User: I want to learn what makes a binder better against this target, a polyketide cyclase/dehydrase/lipid transport protein from Xanthomonadaceae. The starting binder is a 77-residue minibinder.
Target sequence: MQTPTSPDSRVQRTLSIGAPAETLLRAWCDPQVQQRLLADWAMLVSGDEQRMVWSIRLPGARQMRLESRQAEAVPGQRVRYVSEGEHDVRLDTELSVRPAPADFGTEARLRVGYALPGGAVAETLVKWLGSAPERVLGTVLRRFKALLETGEVPTLERNPSAREDDRR
Starting binder sequence: HSLFNAFFRVFLYLIQIVAENGELFTEEDIEELLEKLDKLFEEFEELEDDFDEEAEEEFLEKAEEIIEEFLEEVANN

A model of the two together, with the target as the first chain:
């Protein structure tokens, strides 16, 4: 008998995005935006901002179903989704925002907690994964930044800034 | 095409494997499986910038074979 899962793995990433906080929060809740962010790993099956159904891309055309539901939305601050997959796989995903320093836009933080059933077997799998979830979060946030800065949010009227954040 | 994305898709598949079959194997069993997958990852990591679509397909196919062989072994116990 497997014990109930608990969220004992948690990862986060933070990035400054040149768009207003409210714009970030609304975009995060848009299923079409989410589909573009997660395309390497998941396909949106159906849903709206309150509930989304995902098919997780596994090797060999295999799939795993995951449903996410908006659990909390605090205007101007954060939005949180909780997800349940087959066999009690669970995720808890929060996007939170605050002003970035010196008019550099908005600081967005993406935090994910996850829990897998299976006790010691699942713990071994999570240890094996190492820092891979943090890399995925980084990729998702960079895609989000690129999406918001290229066309769905008007580029901020360019204050002539001595600093361009697209430097390499 | 990136080895990392392919690797992460294998991890996602292992989540399904553990969820569906975890009662059939021990922590030691999964550790042996993961060691074989680590060796596969290291083999493809040597390609570096030469990792392309063909290499990705080969990596995923070999990972699936390793996992399927594991499942056959646990089913026969």
């Amino acid at each position: 008998m497997q014990t109930p899962t608990s969220p004992d793995s948690r990862v986060q990433r933070t990035l400054s995005i040149g768009a207003p906080a409210e714009t970030l929060l609304r975009a995060w809740c848009d299923p079409q935006v989410q589909q573009r962010l997660l395309a390497d790993w998941a396909m949106l099956v159906s849903g709206d901002e309150q509930r989304m159904v995902w098919s997780i891309r596994l090797p060999g055309a295999r799939q795993m179903r995951l449903e996410s539901r908006q659990a909390e939305a605090v205007p101007g601050q954060r939005v949180r989704y909780v997800s349940e997959g087959e066999h009690d796989v669970r995720l808890d995903t929060e996007l939170s925002v605050r002003p970035a320093p010196a008019d550099f836009g908005t600081e967005a933080r993406l935090r994910v907690g996850y829990a897998l059933p299976g006790g010691a077997v699942a713990e071994t799998l999570v240890k094996w994964l190492g820092s891979a979830p943090e890399r995925v979060l980084g990729t998702v946030l960079r895609r989000f930044k690129a999406l918001l800065e290229t066309g769905e949010v008007p580029t901020l009227e360019r204050n002539p800034s001595a600093r361009e954040d697209d430097r390499r | 095409h990136s080895l990392f994305n392919a690797f992460f898709r294998v991890f996602l598949y292992l989540i399904q494997i553990v969820a569906e079959n975890g009662e059939l194997f021990t922590e030691e069993d999964i550790e042996e499986l993961l060691e074989k997958l680590d060796k596969l990852f290291e083999e493809f990591e040597e390609l570096e910038d030469d990792f392309d679509e063909e290499a990705e397909e080969e990596f995923l196919e070999k990972a699936e074979e390793i996992i399927e062989e594991f499942l056959e072994e646990v089913a026969n116990n």
How does it sit?

Reply: Binder helix 1 does most of the work. Its F4, F7, F8, F11 and L14 lie along a greasy target helix around L125, W128, L129, A132 and V136, while L12, Y13 and I15 meet target strand and loop residues such as I56, P59, R62 and M64. Binder helix 2 adds I30, L34 and L37 over target V121, T124, L125 and W128, plus a hydrogen bond from E27 to T124. On binder helix 3, E64 and E68 form salt bridges with target R62. Poses and verdicts here are all a structure prediction model's plausible guesses; nothing has been measured.

User: First step: I15A/I30M/L34F. Binder I15 touches target M64, V89 and L116; I30 touches V121 and T124; L34 touches T124, L125 and W128. Does predicted binding survive intact?

Reply: No, it is predicted to weaken, so the starting design stays the baseline. A15 keeps only target L116 and M30 only V121, while F34 holds all three of its contacts. Contact thins in several places, but the model doesn't show which change costs most.

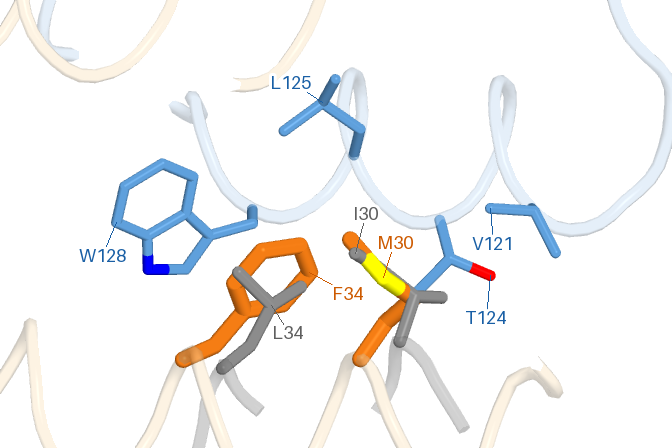
Close-up of L34F and I30M, with the old side chains gray, the new ones orange and target residues V121, T124, L125 and W128 blue. The close-ups each come from a single predicted structure, whose polar contacts are dashed; the text goes by what most predictions agree on, which may be fewer bonds.

User: Next, F7M/L12R/Y13D. Binder F7 rests on target W128, L12 on I56, and Y13 on L58, P59 and R62, with a hydrogen bond to R62. Could I trouble you to assess whether this makes a better or a worse binder?

Reply: A far worse one, by prediction, and the baseline stands. The model can't settle on a reliable pose, so there are no new contacts to read. A likely factor is that R12 puts a charge where a greasy leucine met target I56.

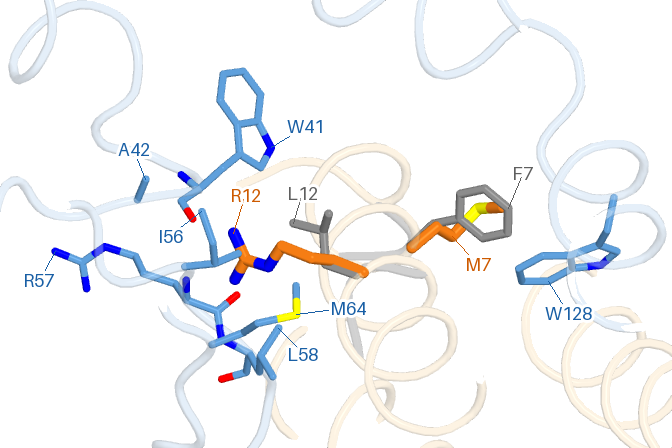
Close-up of L12R and F7M, the variant laid onto the earlier design's pose, with target residues W41, A42, I56, R57, L58, M64 and W128.

User: Take E31F/L34M/L37I. Binder E31 only grazes target T124, L34 touches T124, L125 and W128, and L37 touches W128. Is this variant predicted to bind less or more avidly than the baseline?

Reply: About equally avidly, by prediction, so it isn't carried forward. F31 now rests on target T124, M34 keeps L125 and W128, and I37 keeps W128. The likely reason is that one greasy side chain replaces another at 34 and 37.

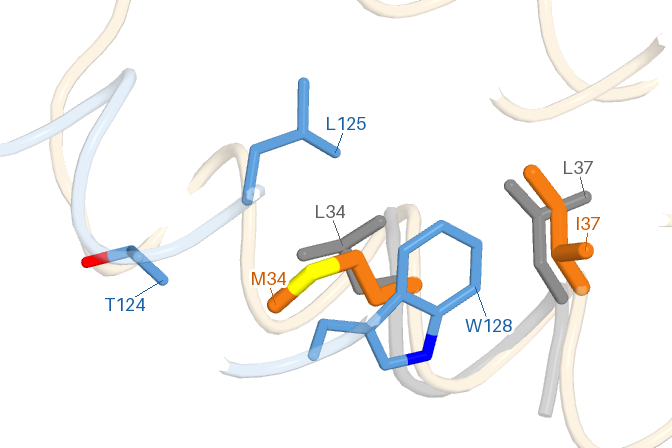
Close-up of L34M and L37I, with target residues T124, L125 and W128.

User: What about L24K/K39E/E69K? None of these binder residues has a steady contact with the target. Does predicted binding survive intact?

Reply: Yes, roughly intact, though with no predicted gain, so the baseline is unchanged. The new side chains don't touch the target steadily either, which probably explains the small effect.

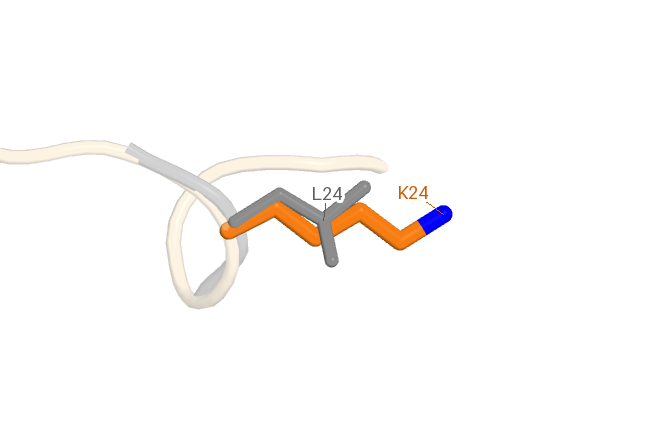
Close-up of L24K, the old binder laid onto the new pose, with no target residue close enough to be drawn.

User: Now I15L/E27K/I30Y. Binder I15 touches target M64, V89 and L116, E27 hydrogen-bonds to T124, and I30 covers V121 and T124. A better or a worse binder?

Reply: A worse one, the model predicts, and the baseline stays. L15 keeps only target L116, Y30 only V121, and K27 merely brushes V121 and T124. Losing the T124 hydrogen bond may contribute, but the three changes can't be separated.

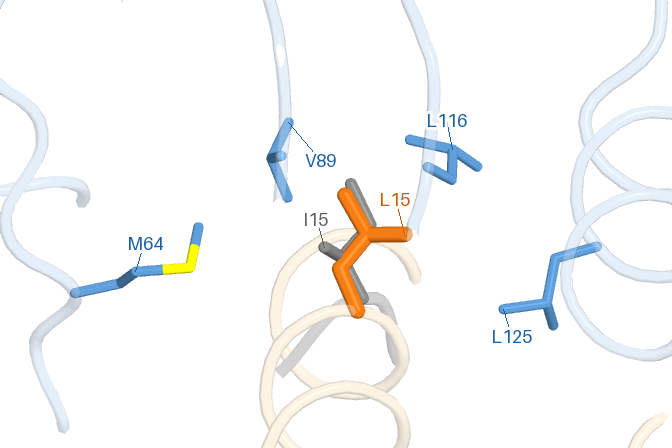
Close-up of I15L, with target residues M64, V89, L116 and L125.

User: Try I30H/E64R/E68K. Binder I30 touches target V121 and T124. E64 and E68 both form salt bridges with R62, and E64 also touches P59 and hydrogen-bonds to the backbone of G60. Less or more avid?

Reply: Far less avid, by prediction; the baseline holds. H30 keeps only target V121, R64 sits on P59 but close to R62, and K68 has no steady contact. Swapping attraction for repulsion at positively charged R62 is a likely cost, though I30H may add to it.

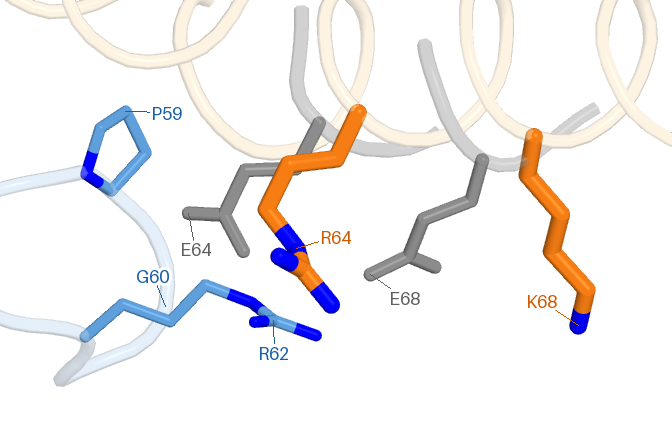
Close-up of E64R and E68K, with target residues P59, G60 and R62.

User: Consider Y13F/G22R/E27D. Binder Y13 touches target L58, P59 and R62 and hydrogen-bonds to R62, G22 has no steady contact, and E27 hydrogen-bonds to T124. Does predicted binding survive?

Reply: Not intact: it is predicted to weaken, and the baseline remains. F13 still touches target P59 and R62 but can't keep the hydrogen bond, R22 finds no steady contact, and D27 only grazes A120 and V121. The shorter acid's loss of T124 is one plausible reason.

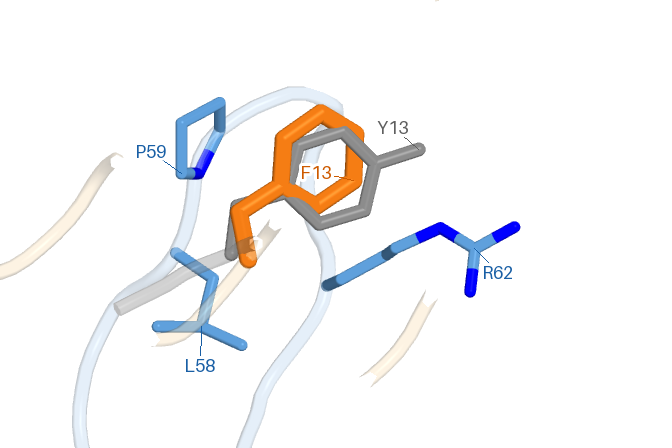
Close-up of Y13F, with target residues L58, P59 and R62.

User: And I15A/E23K/E68Q? Binder I15 touches target M64, V89 and L116, E23 touches nothing steadily, and E68 has its salt bridge with R62. Better or worse?

Reply: Better, by prediction, so this variant becomes the baseline. A15 keeps target L116, K23 still has no steady contact, and Q68 barely reaches R62, where binder E64 keeps its salt bridge. The contacts don't explain the gain, and no single change can claim it.

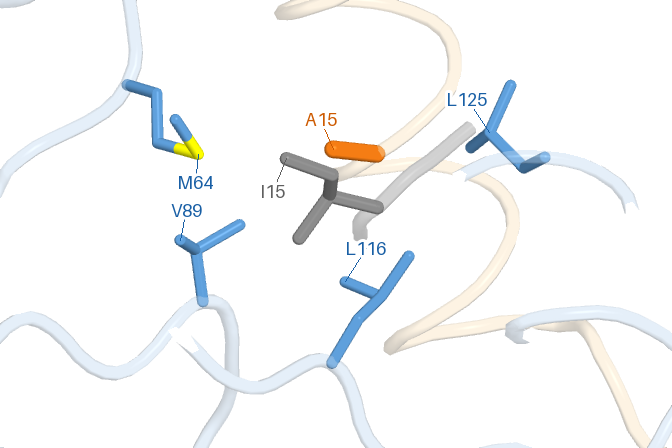
Close-up of I15A, with target residues M64, V89, L116 and L125.

User: On that new baseline, Y13H/E27N/E64L. Binder Y13 touches target L58, P59 and R62 and hydrogen-bonds to R62, E27 hydrogen-bonds to T124, and E64 has its salt bridge with R62. Less or more avid?

Reply: About equally avid, the model predicts, so the baseline stays. H13 touches the same three target residues without the hydrogen bond, N27 keeps the bond to T124, and L64 moves onto P59. Perhaps these kept contacts make up for the lost polar links to R62.

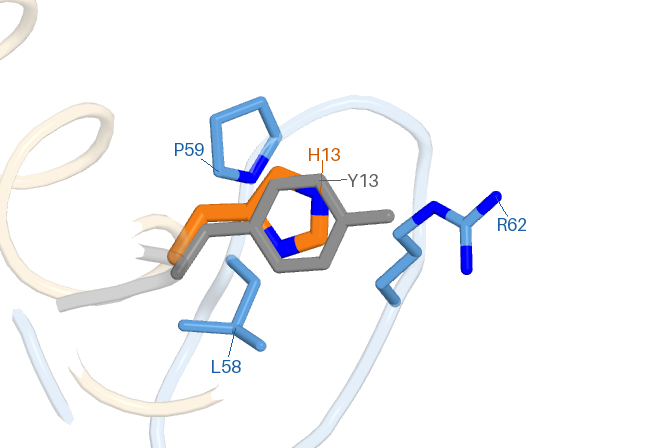
Close-up of Y13H, with target residues L58, P59 and R62.

User: Next, R9L/Q16G/V74K. Binder R9 hydrogen-bonds to the backbone of target L58 but lies near like-charged R57, Q16 touches M64, and V74 touches nothing steadily. Does predicted binding survive intact?

Reply: Yes, about intact, but with no predicted improvement to carry forward. L9 rests on target W41 and R57, G16 barely meets M64, and K74 stays clear. Relief from the charge clash with R57 may offset R9's lost hydrogen bond.

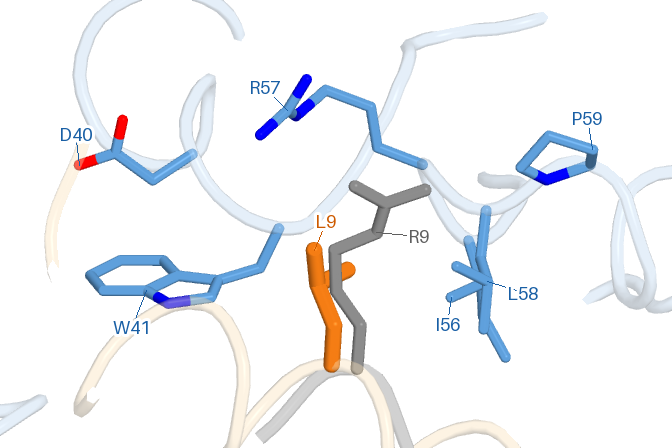
Close-up of R9L, with target residues D40, W41, I56, R57, L58 and P59.

User: Now L12F/E27L/D49E. Binder L12 touches target I56, E27 hydrogen-bonds to T124, and D49 has no steady contact. A better or a worse binder?

Reply: A far worse one, by prediction; the baseline stands. F12 actually spreads over target W41, I56, M64 and L91, and L27 touches A120 and T124, while E49 still touches nothing steadily. Leucine can't replace E27's hydrogen bond, which may be part of the cost.

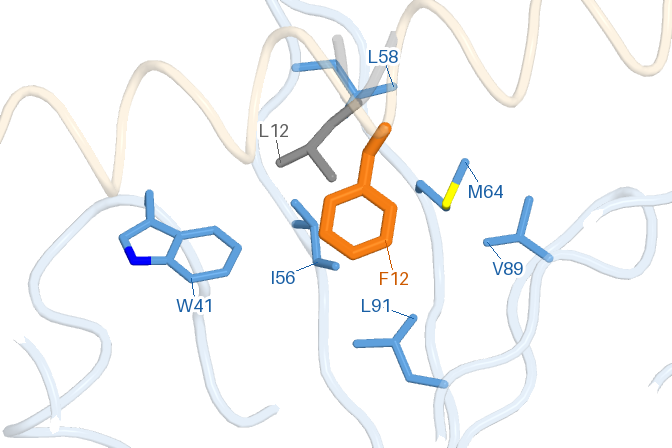
Close-up of L12F, with target residues W41, I56, L58, M64, V89 and L91.

User: How about N5L/Q16Y/E64H? Binder N5 only grazes target D40 and W41, Q16 touches M64, and E64 has its salt bridge with R62. Less or more avid?

Reply: Far less avid, by prediction, so nothing changes in the baseline. L5 presses on target D40 and W41, Y16 stays on M64, and H64 moves to P59 and G60, without the salt bridge. A greasy side chain against charged D40 is one possible cost, but the changes came together.

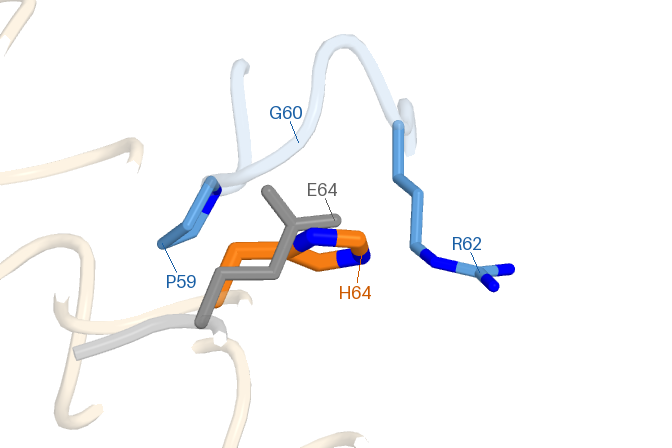
Close-up of E64H, with target residues P59, G60 and R62.

User: Take F8M/L12F/E64D. Binder F8 touches target W41, L129 and V136, L12 touches I56, and E64 has its salt bridge with R62. Does predicted binding survive intact?

Reply: Yes, and it is predicted to improve, so this variant is the new baseline. M8 keeps target W41 and L129, F12 covers I56 and M64, and D64 keeps the salt bridge while touching P59. The broader greasy contact of F12 may help, but the trio shares the credit.

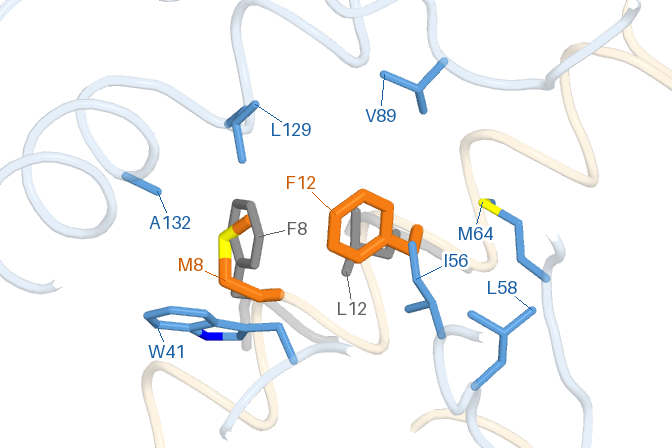
Close-up of F8M and L12F, with target residues W41, I56, L58, M64, V89, L129 and A132.

User: From there, R9A/G22A/E27L. Binder R9 leans on target R57 despite the like charge, G22 barely meets V121, and E27 hydrogen-bonds to T124. Better or worse?

Reply: Far worse, by prediction; the baseline is kept. The pose shifts, A9 only grazes the target, A22 touches G118, and L27 touches A120 and V121. Small A9 gives up contact and L27 gives up the hydrogen bond, so either could contribute.

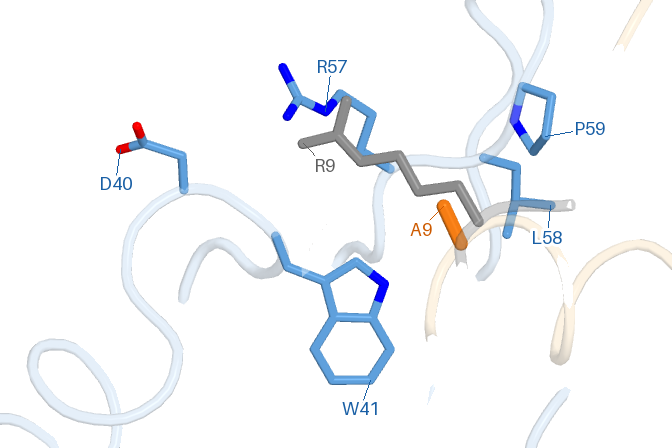
Close-up of R9A, with target residues D40, W41, R57, L58 and P59.

User: Try N5D/L24Q/E27L. Binder N5 touches target D40 and W41 and hydrogen-bonds to W41, L24 has no steady contact, and E27 hydrogen-bonds to T124. Less or more avid?

Reply: Less avid, the model predicts, so the baseline stays. D5 keeps the hydrogen bond to target W41 and gains a salt bridge with R143, Q24 still lacks a steady contact, and L27 touches A120 and V121. The lost bond to T124 may outweigh the new salt bridge.

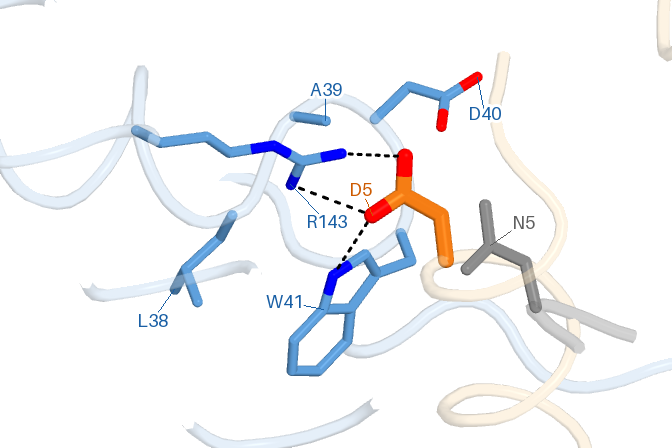
Close-up of N5D, with target residues L38, A39, D40, W41 and R143.

User: Now N5D/E20K/I30L. Binder N5 touches target D40 and W41, with a hydrogen bond to W41; E20 lies near like-charged D88; I30 covers V121 and T124. Does predicted binding survive intact?

Reply: No, it is predicted to weaken, and the baseline is unchanged. The pose shifts. D5 keeps target W41 and pairs with R143 but sits near D40, K20 moves onto H87, and L30 adds L125. Repulsion between D5 and D40 is a possible reason.

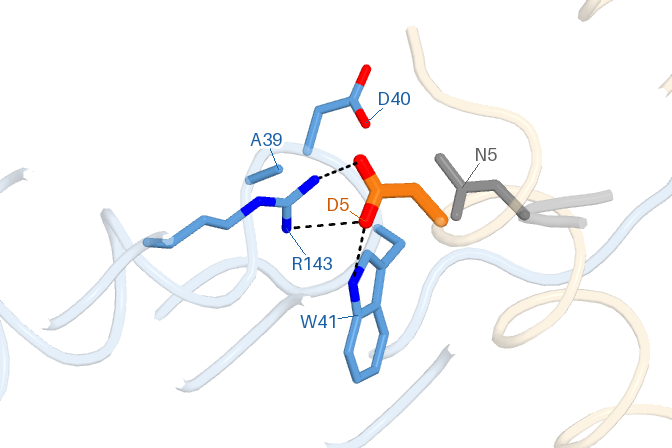
Close-up of N5D, with target residues A39, D40, W41 and R143.

User: What of G22A/E27L/I30L? Binder G22 barely meets target V121, E27 hydrogen-bonds to T124, and I30 covers V121 and T124. A better or a worse binder?

Reply: Far worse, by prediction, so the baseline holds. A22 only grazes target G118, L27 covers A120, V121 and T124, and L30 adds L125. Greasy contact grows, yet E27's hydrogen bond is gone, and binder N5 also loses its bond to W41; those polar losses may matter more.

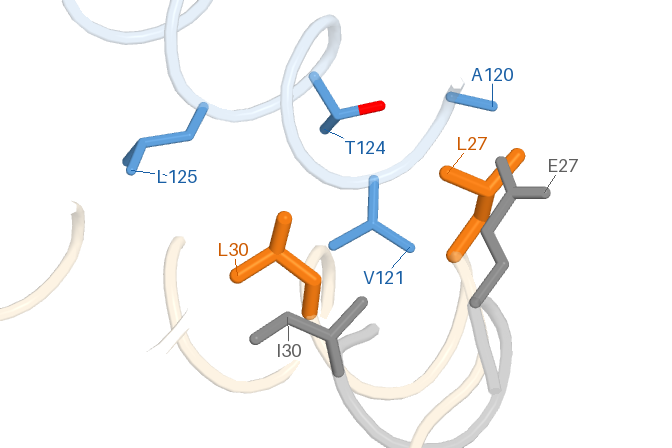
Close-up of I30L and E27L, with target residues A120, V121, T124 and L125.

User: And G22A/I30L/K39A? Binder G22 barely meets target V121, I30 covers V121 and T124, and K39 has no steady contact. Less or more avid?

Reply: Less avid, by prediction; the baseline stays. A22 touches target G118 and V121, L30 adds L125, and A39 still touches nothing steadily. But the pose shifts, binder N5 loses its hydrogen bond to W41, and M8 leaves L129. Those losses may outweigh the local gains.

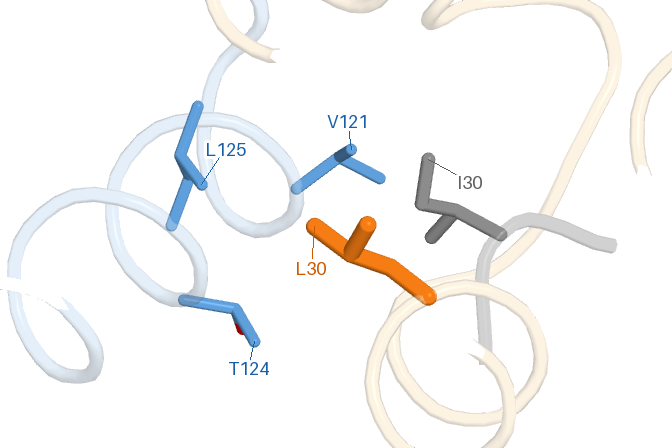
Close-up of I30L, with target residues V121, T124 and L125.

User: Which design is best overall, then?

Reply: The F8M/L12F/E64D variant, which also carries I15A/E23K/E68Q. It is predicted to bind better than the starting design.
Final binder sequence: HSLFNAFMRVFFYLAQIVAENGKLFTEEDIEELLEKLDKLFEEFEELEDDFDEEAEEEFLEKADEIIQEFLEEVANN

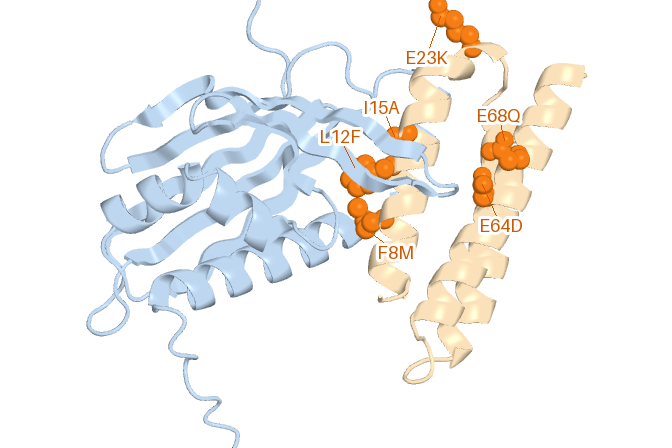
The whole final complex, target pale blue and binder pale orange, with the side chains that differ from the start shown as orange spheres.

User: So what does this target want from a binder?

Reply: The predictions favor a greasy first helix. Binder F4, F7, M8, F11 and L14 lie along the target helix from L125 to V136, and F12 covers I56 and M64. Position 12 takes phenylalanine in the best design, while arginine there came with a collapse in the prediction.

On binder helix 2, keep a side chain at 27 that hydrogen-bonds to target T124. Glutamate does, and asparagine did in a comparable variant; every variant with lysine, aspartate or leucine there fared worse, always alongside other changes. Isoleucine is the safest choice at 30, since all its replacements came in weaker variants, even leucine with its added contact. Position 34 accepts methionine.

Near target R62, avoid positive charge at 64 and 68. An acid at 64 suits it, though leucine was tolerated; 68 can be glutamine. At 13, tyrosine or histidine looks acceptable, and aspartate looks risky. At 5, asparagine is favored beside D40 and W41, as leucine and aspartate appeared only in weaker variants.

Alanine at 15 is acceptable in the best design, and leucine at 9 was tolerated. Surface positions such as 24, 39 and 69 seem to matter little. Because changes came in threes, most of these lessons are leanings that single changes would need to test.